A 71-residue minibinder against a DUF2251 domain-containing protein from Rhodanobacteraceae

Target sequence: MTNNDIFESQVNSDGSRAGVYEHDDDVGYFYLYDLTRTEGQKVTAAIRVSVGPFRYSLDDLAIRWSGNERFVGLFIKNQLCAVFDAKSHEAFGGESEHSGSIPESIKNTFKTP

Starting binder sequence: SLERLLEILASLMQLAASENASPDVVDAMYFRYRKLRRIVPDREERKERLSEYLEGASPATRELFEKVMAQ

Predicted complex (target, then binder):
């Protein structure tokens, strides 16, 4: 069994921002990156998504930007688990005690084909 | 990789030092630091390696850095 960290990302259309999921041995975090910032300053939001070993395949994981690119979402097994508002840097969902649930209006931004 | 860990830890620390930082950011910072402690057990080496990513950091970030490194 490998002990490799999982690091998956999805850059938006102009390359300025990314959603990033990192899972190591014990926990998975979803991050919002501003790629225009200098090294060591790029993360602008973070939310805890899971606890314990990664139990999914990489094929189960997807990071998607909404059509208007305001929101970036983490999907596990086709379920939206966490979202960032890339404009406000606000986080929703995950297994955080400090973020609210994902508003239905935001969920609807990911249902557009 | 160690370089990726150091970059993200430095970024989280600078974000955590900002006004109105989310508790999730602070939690992520301490969780990442626990991993750094496991893979680089020597405290002075951890300080040296992480400080390379904090050049030009604000006084608030420097204060948080010293607090975290003391653990």
């Amino acid at each position: 069994m490998t002990n490799n960290d999982i690091f998956e990302s999805q850059v938006n259309s102009d390359g300025s921002r990314a959603g990033v999921y990192e899972h190591d041995d014990d926990v998975g975090y979803f991050y919002l990156y501003d790629l225009t910032r200098t090294e060591g300053q790029k993360v602008t939001a973070a939310i805890r998504v899971s606890v314990g070993p990664f139990r999914y395949s990489l094929d189960d994981l997807a990071i998607r930007w909404s059509g208007n690119e305001r929101f970036v979402g983490l999907f596990i097994k086709n379920q939206l688990c966490a979202v960032f508002d890339a404009k406000s840097h606000e986080a929703f969902g995950g297994e955080s005690e400090h973020s609210g649930s994902i508003p239905e209006s935001i969920k609807n931004t990911f249902k557009t084909p | 990789s160690l370089e990726r860990l150091l970059e993200i830890l430095a970024s989280l620390m600078q974000l955590a030092a900002s006004e109105n930082a989310s508790p999730d950011v602070v939690d992520a910072m301490y969780f990442r630091y626990r991993k750094l402690r496991r893979i680089v057990p020597d405290r002075e080496e951890r300080k040296e390696r992480l400080s390379e990513y904090l050049e030009g950091a604000s006084p608030a970030t420097r204060e948080l850095f010293e607090k975290v490194m003391a653990q």

The site comprised a strand surface bearing the target's Tyr29 and Tyr31, an acidic patch at its Glu22 and Asp24, and a loop from its Thr38 to Val43. The binder's first helix lay against the loop and Tyr31, and its second helix faced Tyr29 and the acidic patch. All structures and binding outcomes here were computed, and none was measured. Each candidate was built on and compared with the incumbent, the best design so far. Residues belong to the binder unless labelled as the target's.

Candidate 1. Glutamate 7 to aspartate, leucine 12 to lysine and leucine 15 to phenylalanine, all in the first helix, had a strongly negative predicted effect. No reliable bound arrangement emerged. Leu12 had rested on target Tyr31 and Leu15 on target Val43 and Thr44, so a charge and a bulky ring may have disrupted a largely nonpolar fit.

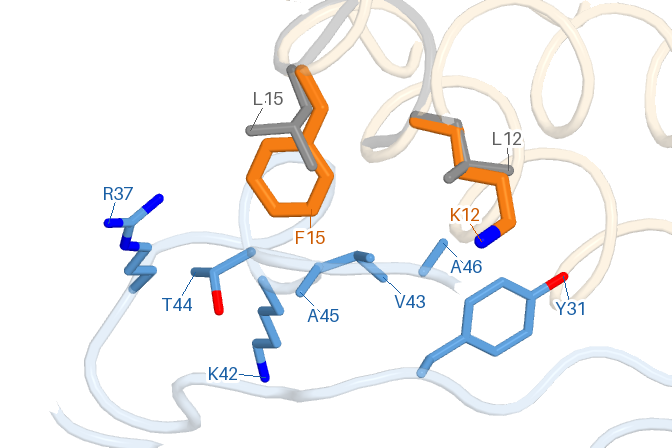
Leucine 12 to lysine and leucine 15 to phenylalanine, overlaid on the earlier pose near target Tyr31, Val43 and Thr44, with old side chains gray, new ones orange and target residues blue. Here and below, any dashes link polar atoms that lie close in one sampled model; some don't hold up in repeat predictions, and the text doesn't count them.

Candidate 2. For glutamate 7 to histidine with arginine 32 to phenylalanine, the predicted effect was negative. His7 removed a like-charge pairing with target Glu39 and hydrogen-bonded to it and to target Tyr33. Phe32, however, surrendered the salt bridges to target Glu22 and Asp24, and Leu12 left target Tyr31. A nonpolar ring probably suited the acidic patch poorly.

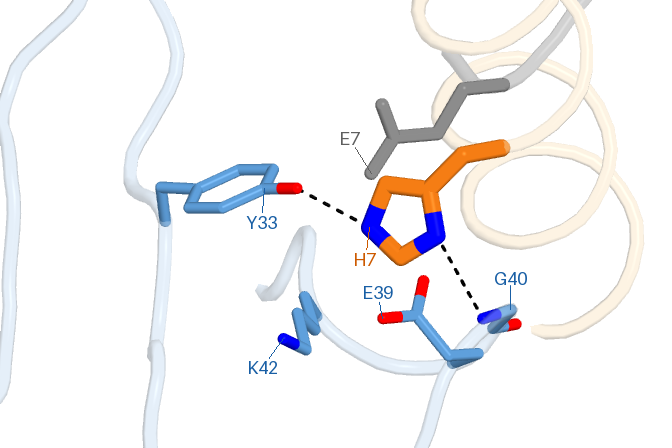
Glutamate 7 to histidine, with target Tyr33, Glu39, Gly40 and Lys42.

Candidate 3. Aspartate 27 to serine, in the second helix, had a strongly positive predicted effect. Both side chains only grazed target Tyr29, so local contacts did not explain it. Elsewhere, Glu7 gained hydrogen bonds to the backbone of target Gln41 and Lys42, while Lys35 lost target Asp24. Shedding a negative charge near an acidic surface may have helped. This became the incumbent.

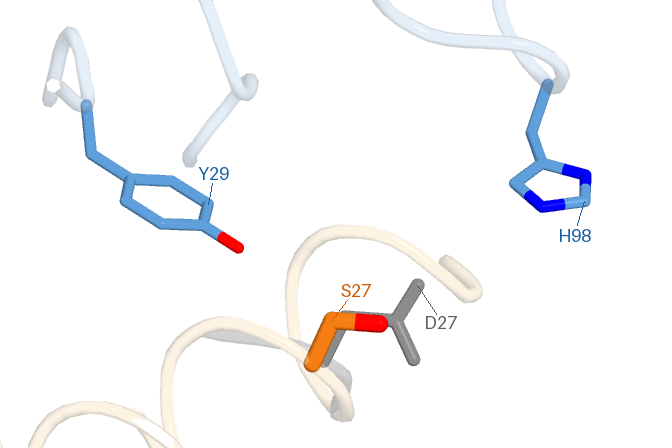
Aspartate 27 to serine, with target Tyr29 and His98.

Candidate 4. The predicted effect of alanine 10 to lysine was large and negative. Lysine still lay against target Gly40, but Tyr53 lost that residue, and hydrogen bonds to the target backbone disappeared at Glu7 and Asp24. The longer side chain probably crowded the loop.

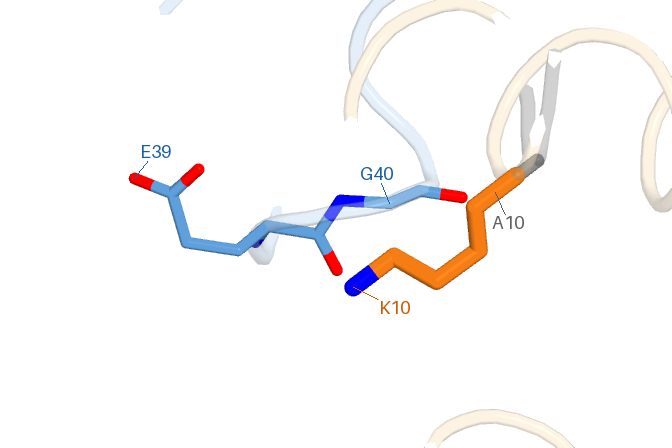
Alanine 10 to lysine, with target Glu39 and Gly40.

Candidate 5. Glutamine 14 to arginine and phenylalanine 31 to histidine together gave a positive predicted effect. Arg14 kept the hydrogen bond to the backbone of target Gly40 and added contact with target Gln41. His31 stayed against target Val27 and Tyr29 while hydrogen-bonding to target Asp24, which phenylalanine could not do. Lys35 also regained its salt bridge there. Either substitution could have been responsible, and both entered the incumbent.

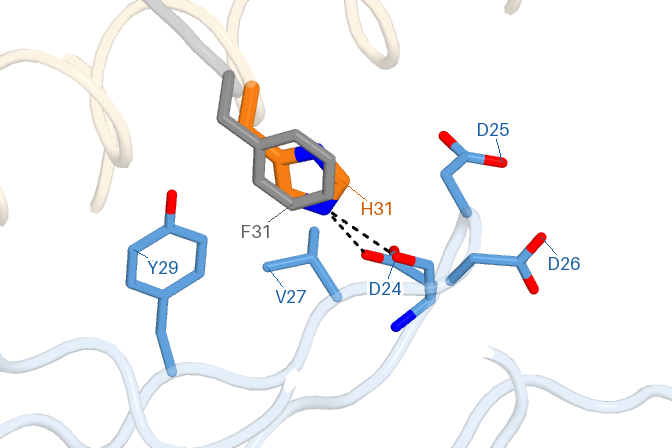
Phenylalanine 31 to histidine, with target Asp24, Asp25, Val27 and Tyr29.

Candidate 6. Leucine 15 to phenylalanine, on its own, was strongly negative in predicted effect. The ring reached beyond target Thr44 to Ala45, but Glu7 lost contacts with target Gly40 and Gln41. Extra bulk here seemed to unsettle the helix's hold on the loop.

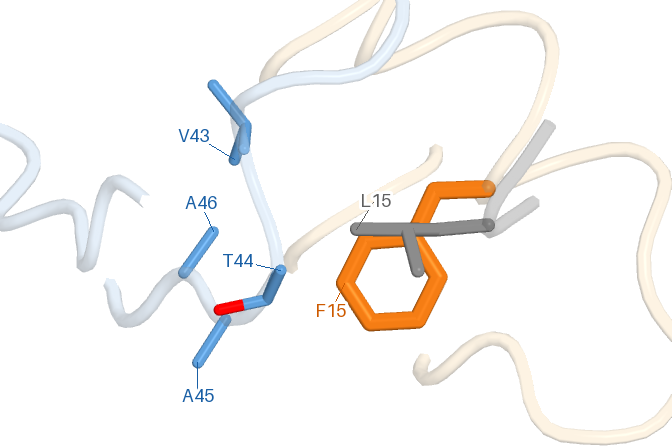
Leucine 15 to phenylalanine, with target Val43, Thr44, Ala45 and Ala46.

Candidate 7. Combining arginine 4 to leucine, leucine 12 to tyrosine and glutamate 52 to glycine produced a large negative predicted effect. Leu4 still met target Phe7, but Tyr12 exchanged target Tyr31 for Val43 and Ala46. Gly52 lost a marginal contact with target Glu39, and neighbouring Tyr53 left target Gly40. An oversized residue 12 or a glycine-loosened third helix could have contributed.

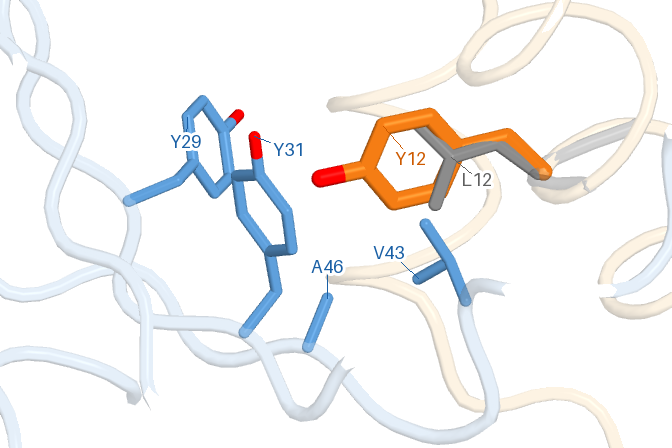
Leucine 12 to tyrosine, with target Tyr29, Tyr31, Val43 and Ala46.

Candidate 8. Arginine 43 to proline was about neutral in predicted effect. Neither residue made a lasting target contact from this third-helix position, which probably explained the tolerance. The incumbent stood.

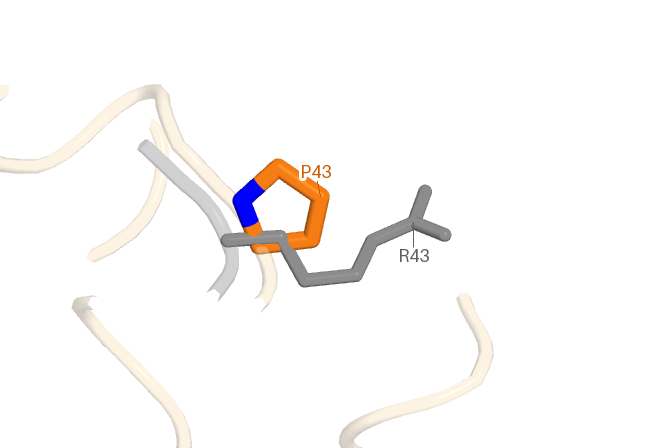
Arginine 43 to proline, with no target residue near enough to draw.

Candidate 9. With arginine 4 to glutamine and arginine 38 to leucine, the predicted effect was negative. The shorter Gln4 hardly reached target Phe7, and Leu38 gave up the salt bridge to target Asp25. Both removed positive charge facing an acidic target, a plausible shared cost.

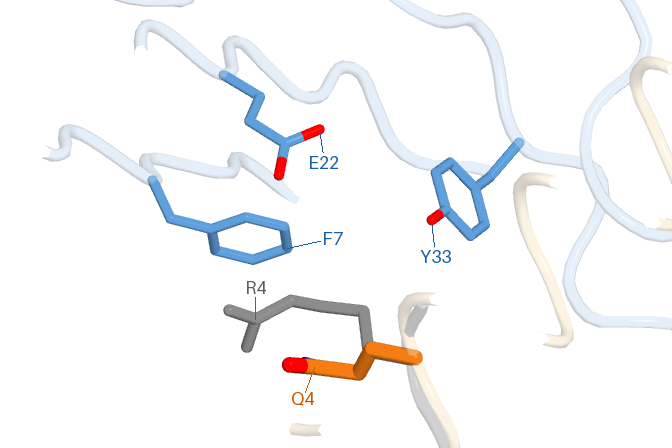
Arginine 4 to glutamine, with target Phe7, Glu22 and Tyr33.

Candidate 10. Alanine 10 to arginine had a negative predicted effect. Contact with target Gly40 persisted, but Tyr53 lost it, as with lysine, and the salt bridges from Lys35 and Arg38 disappeared. Position 10 appeared to have little room for a long, charged side chain.

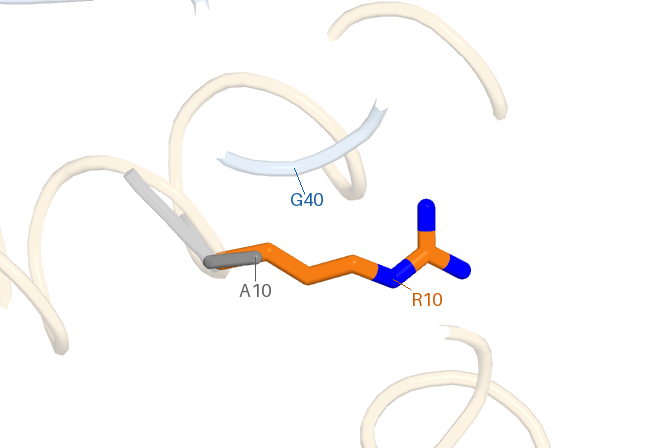
Alanine 10 to arginine, with target Gly40.

Candidate 11. The predicted effect of histidine 31 to threonine was roughly neutral. Threonine retained only the packing against target Tyr29, while the backbone of Ala28 gained a hydrogen bond to that tyrosine. Histidine's hydrogen bonds to target Asp24 thus looked dispensable, although the incumbent kept His31.

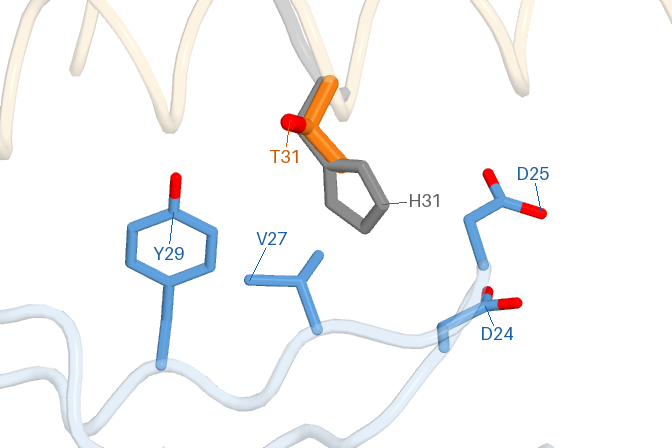
Histidine 31 to threonine, with target Asp24, Asp25, Val27 and Tyr29.

Candidate 12. Leucine 15 to lysine, alanine 28 to leucine and arginine 38 to histidine were jointly negative in predicted effect. Lys15 added a hydrogen bond to the backbone of target Thr44, and Leu28 reached target Ala46. Against that, His38 lost target Asp25, Leu12 lost target Tyr31, and Asp24 lost target Ile47 and Arg48. The larger residue 28 may have wedged the surfaces apart.

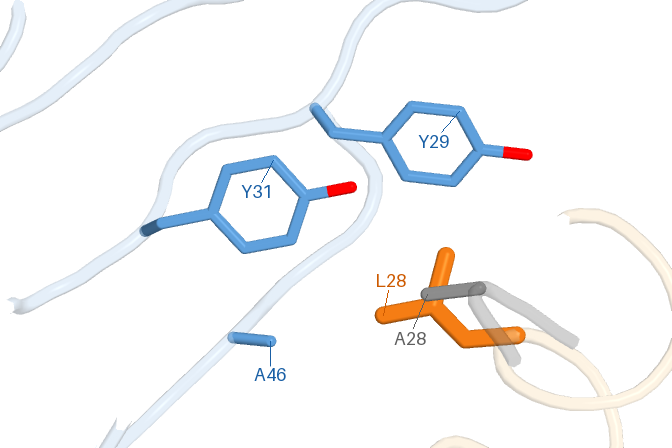
Alanine 28 to leucine, with target Tyr29, Tyr31 and Ala46.

Candidate 13. Serine 11 to valine with leucine 15 to aspartate had a strongly negative predicted effect. The binder could no longer be placed with confidence. Ser11 had hydrogen-bonded along the target backbone from Gly40 to Val43, and valine lacks its hydroxyl. Aspartate also put a charge where leucine had packed against target Thr44, so either loss might have sufficed.

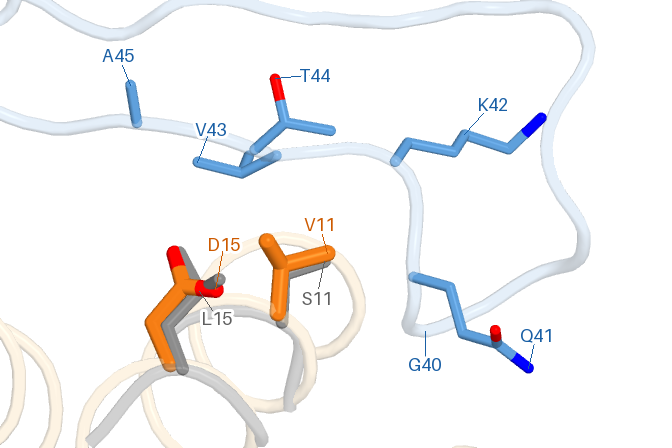
Serine 11 to valine and leucine 15 to aspartate, overlaid on the earlier pose beside target Gly40 to Ala45.

Candidate 14. For arginine 4 to phenylalanine plus glutamate 7 to tyrosine, the predicted effect was large and negative. Phe4 kept contact with target Phe7. Tyr7 lay on the loop without glutamate's hydrogen bonds to the backbone of target Gly40, Gln41 and Lys42, and Ile8 shifted from target Tyr31 to Tyr33. Aromatic packing seemed a poor replacement for those bonds.

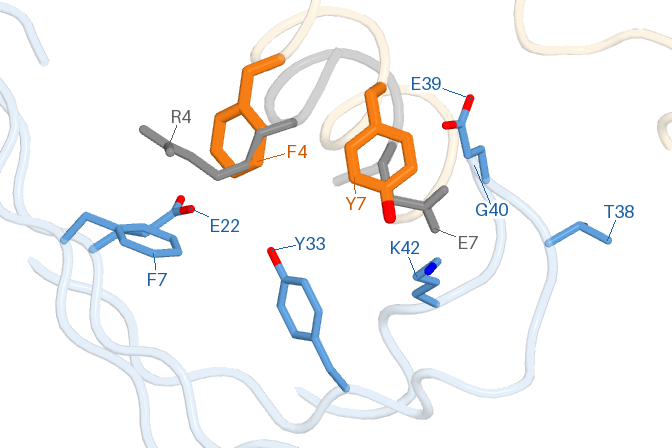
Glutamate 7 to tyrosine and arginine 4 to phenylalanine, with target Phe7, Glu39, Gly40 and Lys42.

Candidate 15. Glutamate 52 to lysine made essentially no predicted difference. Both residues merely brushed target Glu39, probably too lightly for the charge reversal to matter. It was not retained.

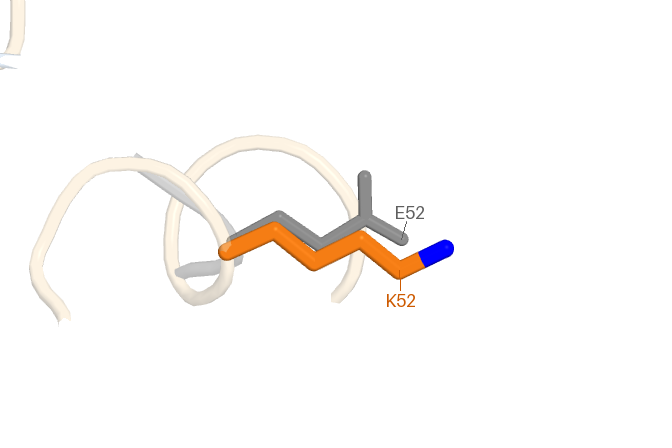
Glutamate 52 to lysine, with no target residue near enough to draw.

Candidate 16. Arginine 4 to lysine, leucine 12 to glutamate and leucine 15 to tyrosine gave a strongly negative predicted effect. Glu12 hydrogen-bonded to target Tyr31, and Tyr15 to the backbone of target Thr44. Yet Lys4 lost target Phe7, and Glu7 lost its bonds to target Gly40 and Gln41. As in candidate 6, a ring at position 15 accompanied a looser grip on the loop.

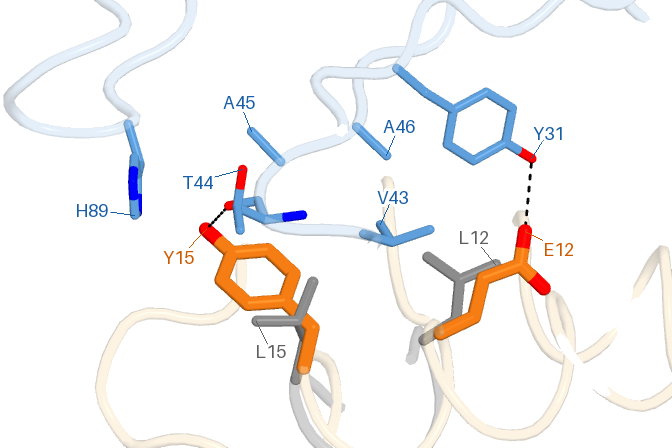
Leucine 15 to tyrosine and leucine 12 to glutamate, with target Tyr31, Val43, Thr44 and Ala45.

Candidate 17. The predicted effect of methionine 13 to isoleucine, arginine 32 to glutamine and alanine 70 to arginine was positive. Gln32 replaced salt bridges to target Glu22 and Asp24 with hydrogen bonds to target Glu22 and Tyr31. Lys35 now bridged both acids, perhaps compensating for the lost arginine. Residues 13 and 70 had no persistent target contacts, though indirect contributions remained possible. All three joined the incumbent.

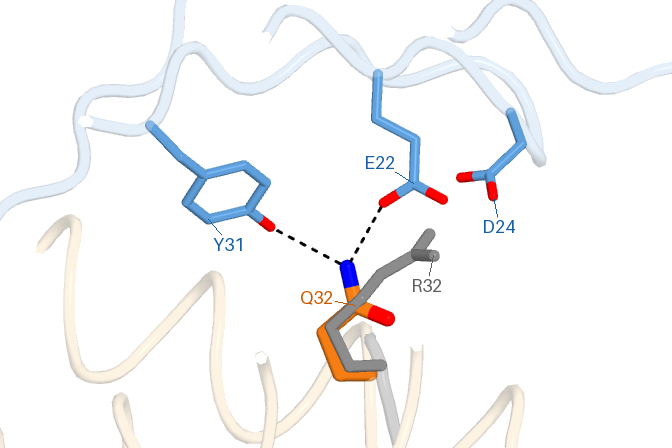
Arginine 32 to glutamine, with target Glu22, Asp24 and Tyr31.

Candidate 18. Glutamate 7 to tryptophan with glutamine 32 to phenylalanine was strongly negative in predicted effect. Trp7 rested on target Tyr33, Glu39 and Lys42, and Phe32 on target Tyr31, but neither kept its predecessor's hydrogen bonds. Ile8 also left target Tyr31. Trading polar contacts for aromatic bulk again appeared costly.

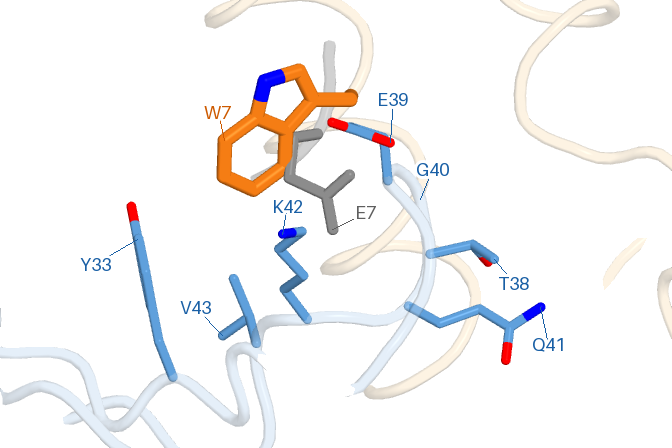
Glutamate 7 to tryptophan, with target Tyr33 and the loop from Thr38 to Val43.

Candidate 19. Lysine 35 to valine and tyrosine 53 to arginine had a near-neutral predicted effect. Val35 forfeited the salt bridges to target Glu22 and Asp24, and Arg38 lost target Asp25. Meanwhile Arg53 paired with target Glu39, Arg4 with target Glu22, and Arg34 with target Asp26. Gains and losses may have cancelled, and the incumbent remained.

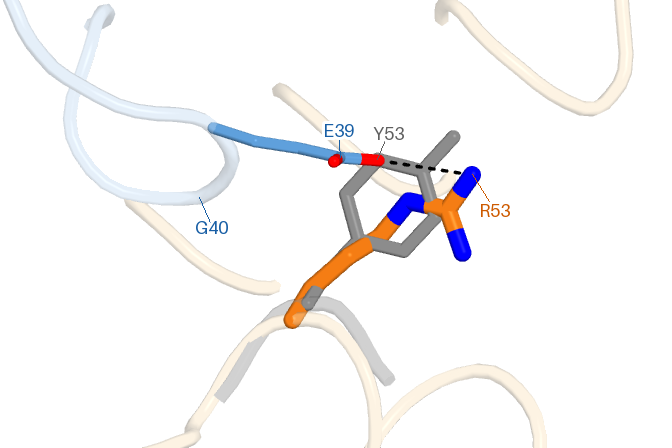
Tyrosine 53 to arginine, with target Glu39 and Gly40.

The best design was candidate 17, carrying Ile13, Arg14, Ser27, His31, Gln32 and Arg70. Its modelled interface was confident, and its predicted binding was far better than that of the starting design.

Final binder sequence: SLERLLEILASLIRLAASENASPDVVSAMYHQYRKLRRIVPDREERKERLSEYLEGASPATRELFEKVMRQ

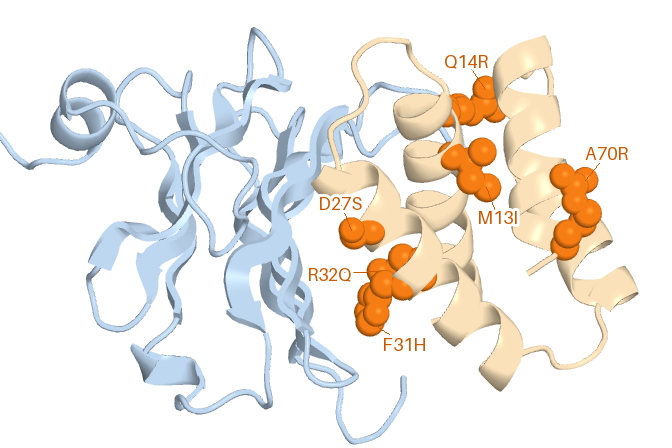
The final complex, with the target pale blue, the binder pale orange and side chains that differ from the start as orange spheres.

The predictions favored a first helix fitted closely to the target's loop. Glu7 and Ser11 supplied hydrogen bonds to its backbone, position 10 was best kept small, and Arg14 lay against target Gln41. Aliphatic residues suited the neighbouring surface, with Ile8 and Leu12 on target Tyr31 and Leu15 on target Thr44, while Arg4 covered target Phe7.

On the second helix, the predictions favored serine over aspartate at 27, polar residues at 31 and 32, and basic residues within reach of the target's acids, although the particular salt bridges seemed exchangeable. Ala28 sat against target Tyr29, and the binder's Asp24 held target Arg48 and Ser96. The clearest things to avoid were long basic side chains at 10 and phenylalanine at 15. Aromatics at 7 or 32 and replacements for Ser11 or Leu12 also fared poorly, but were tested only alongside other substitutions. Added contacts generally did not pay when the hydrogen bonds to the loop were lost.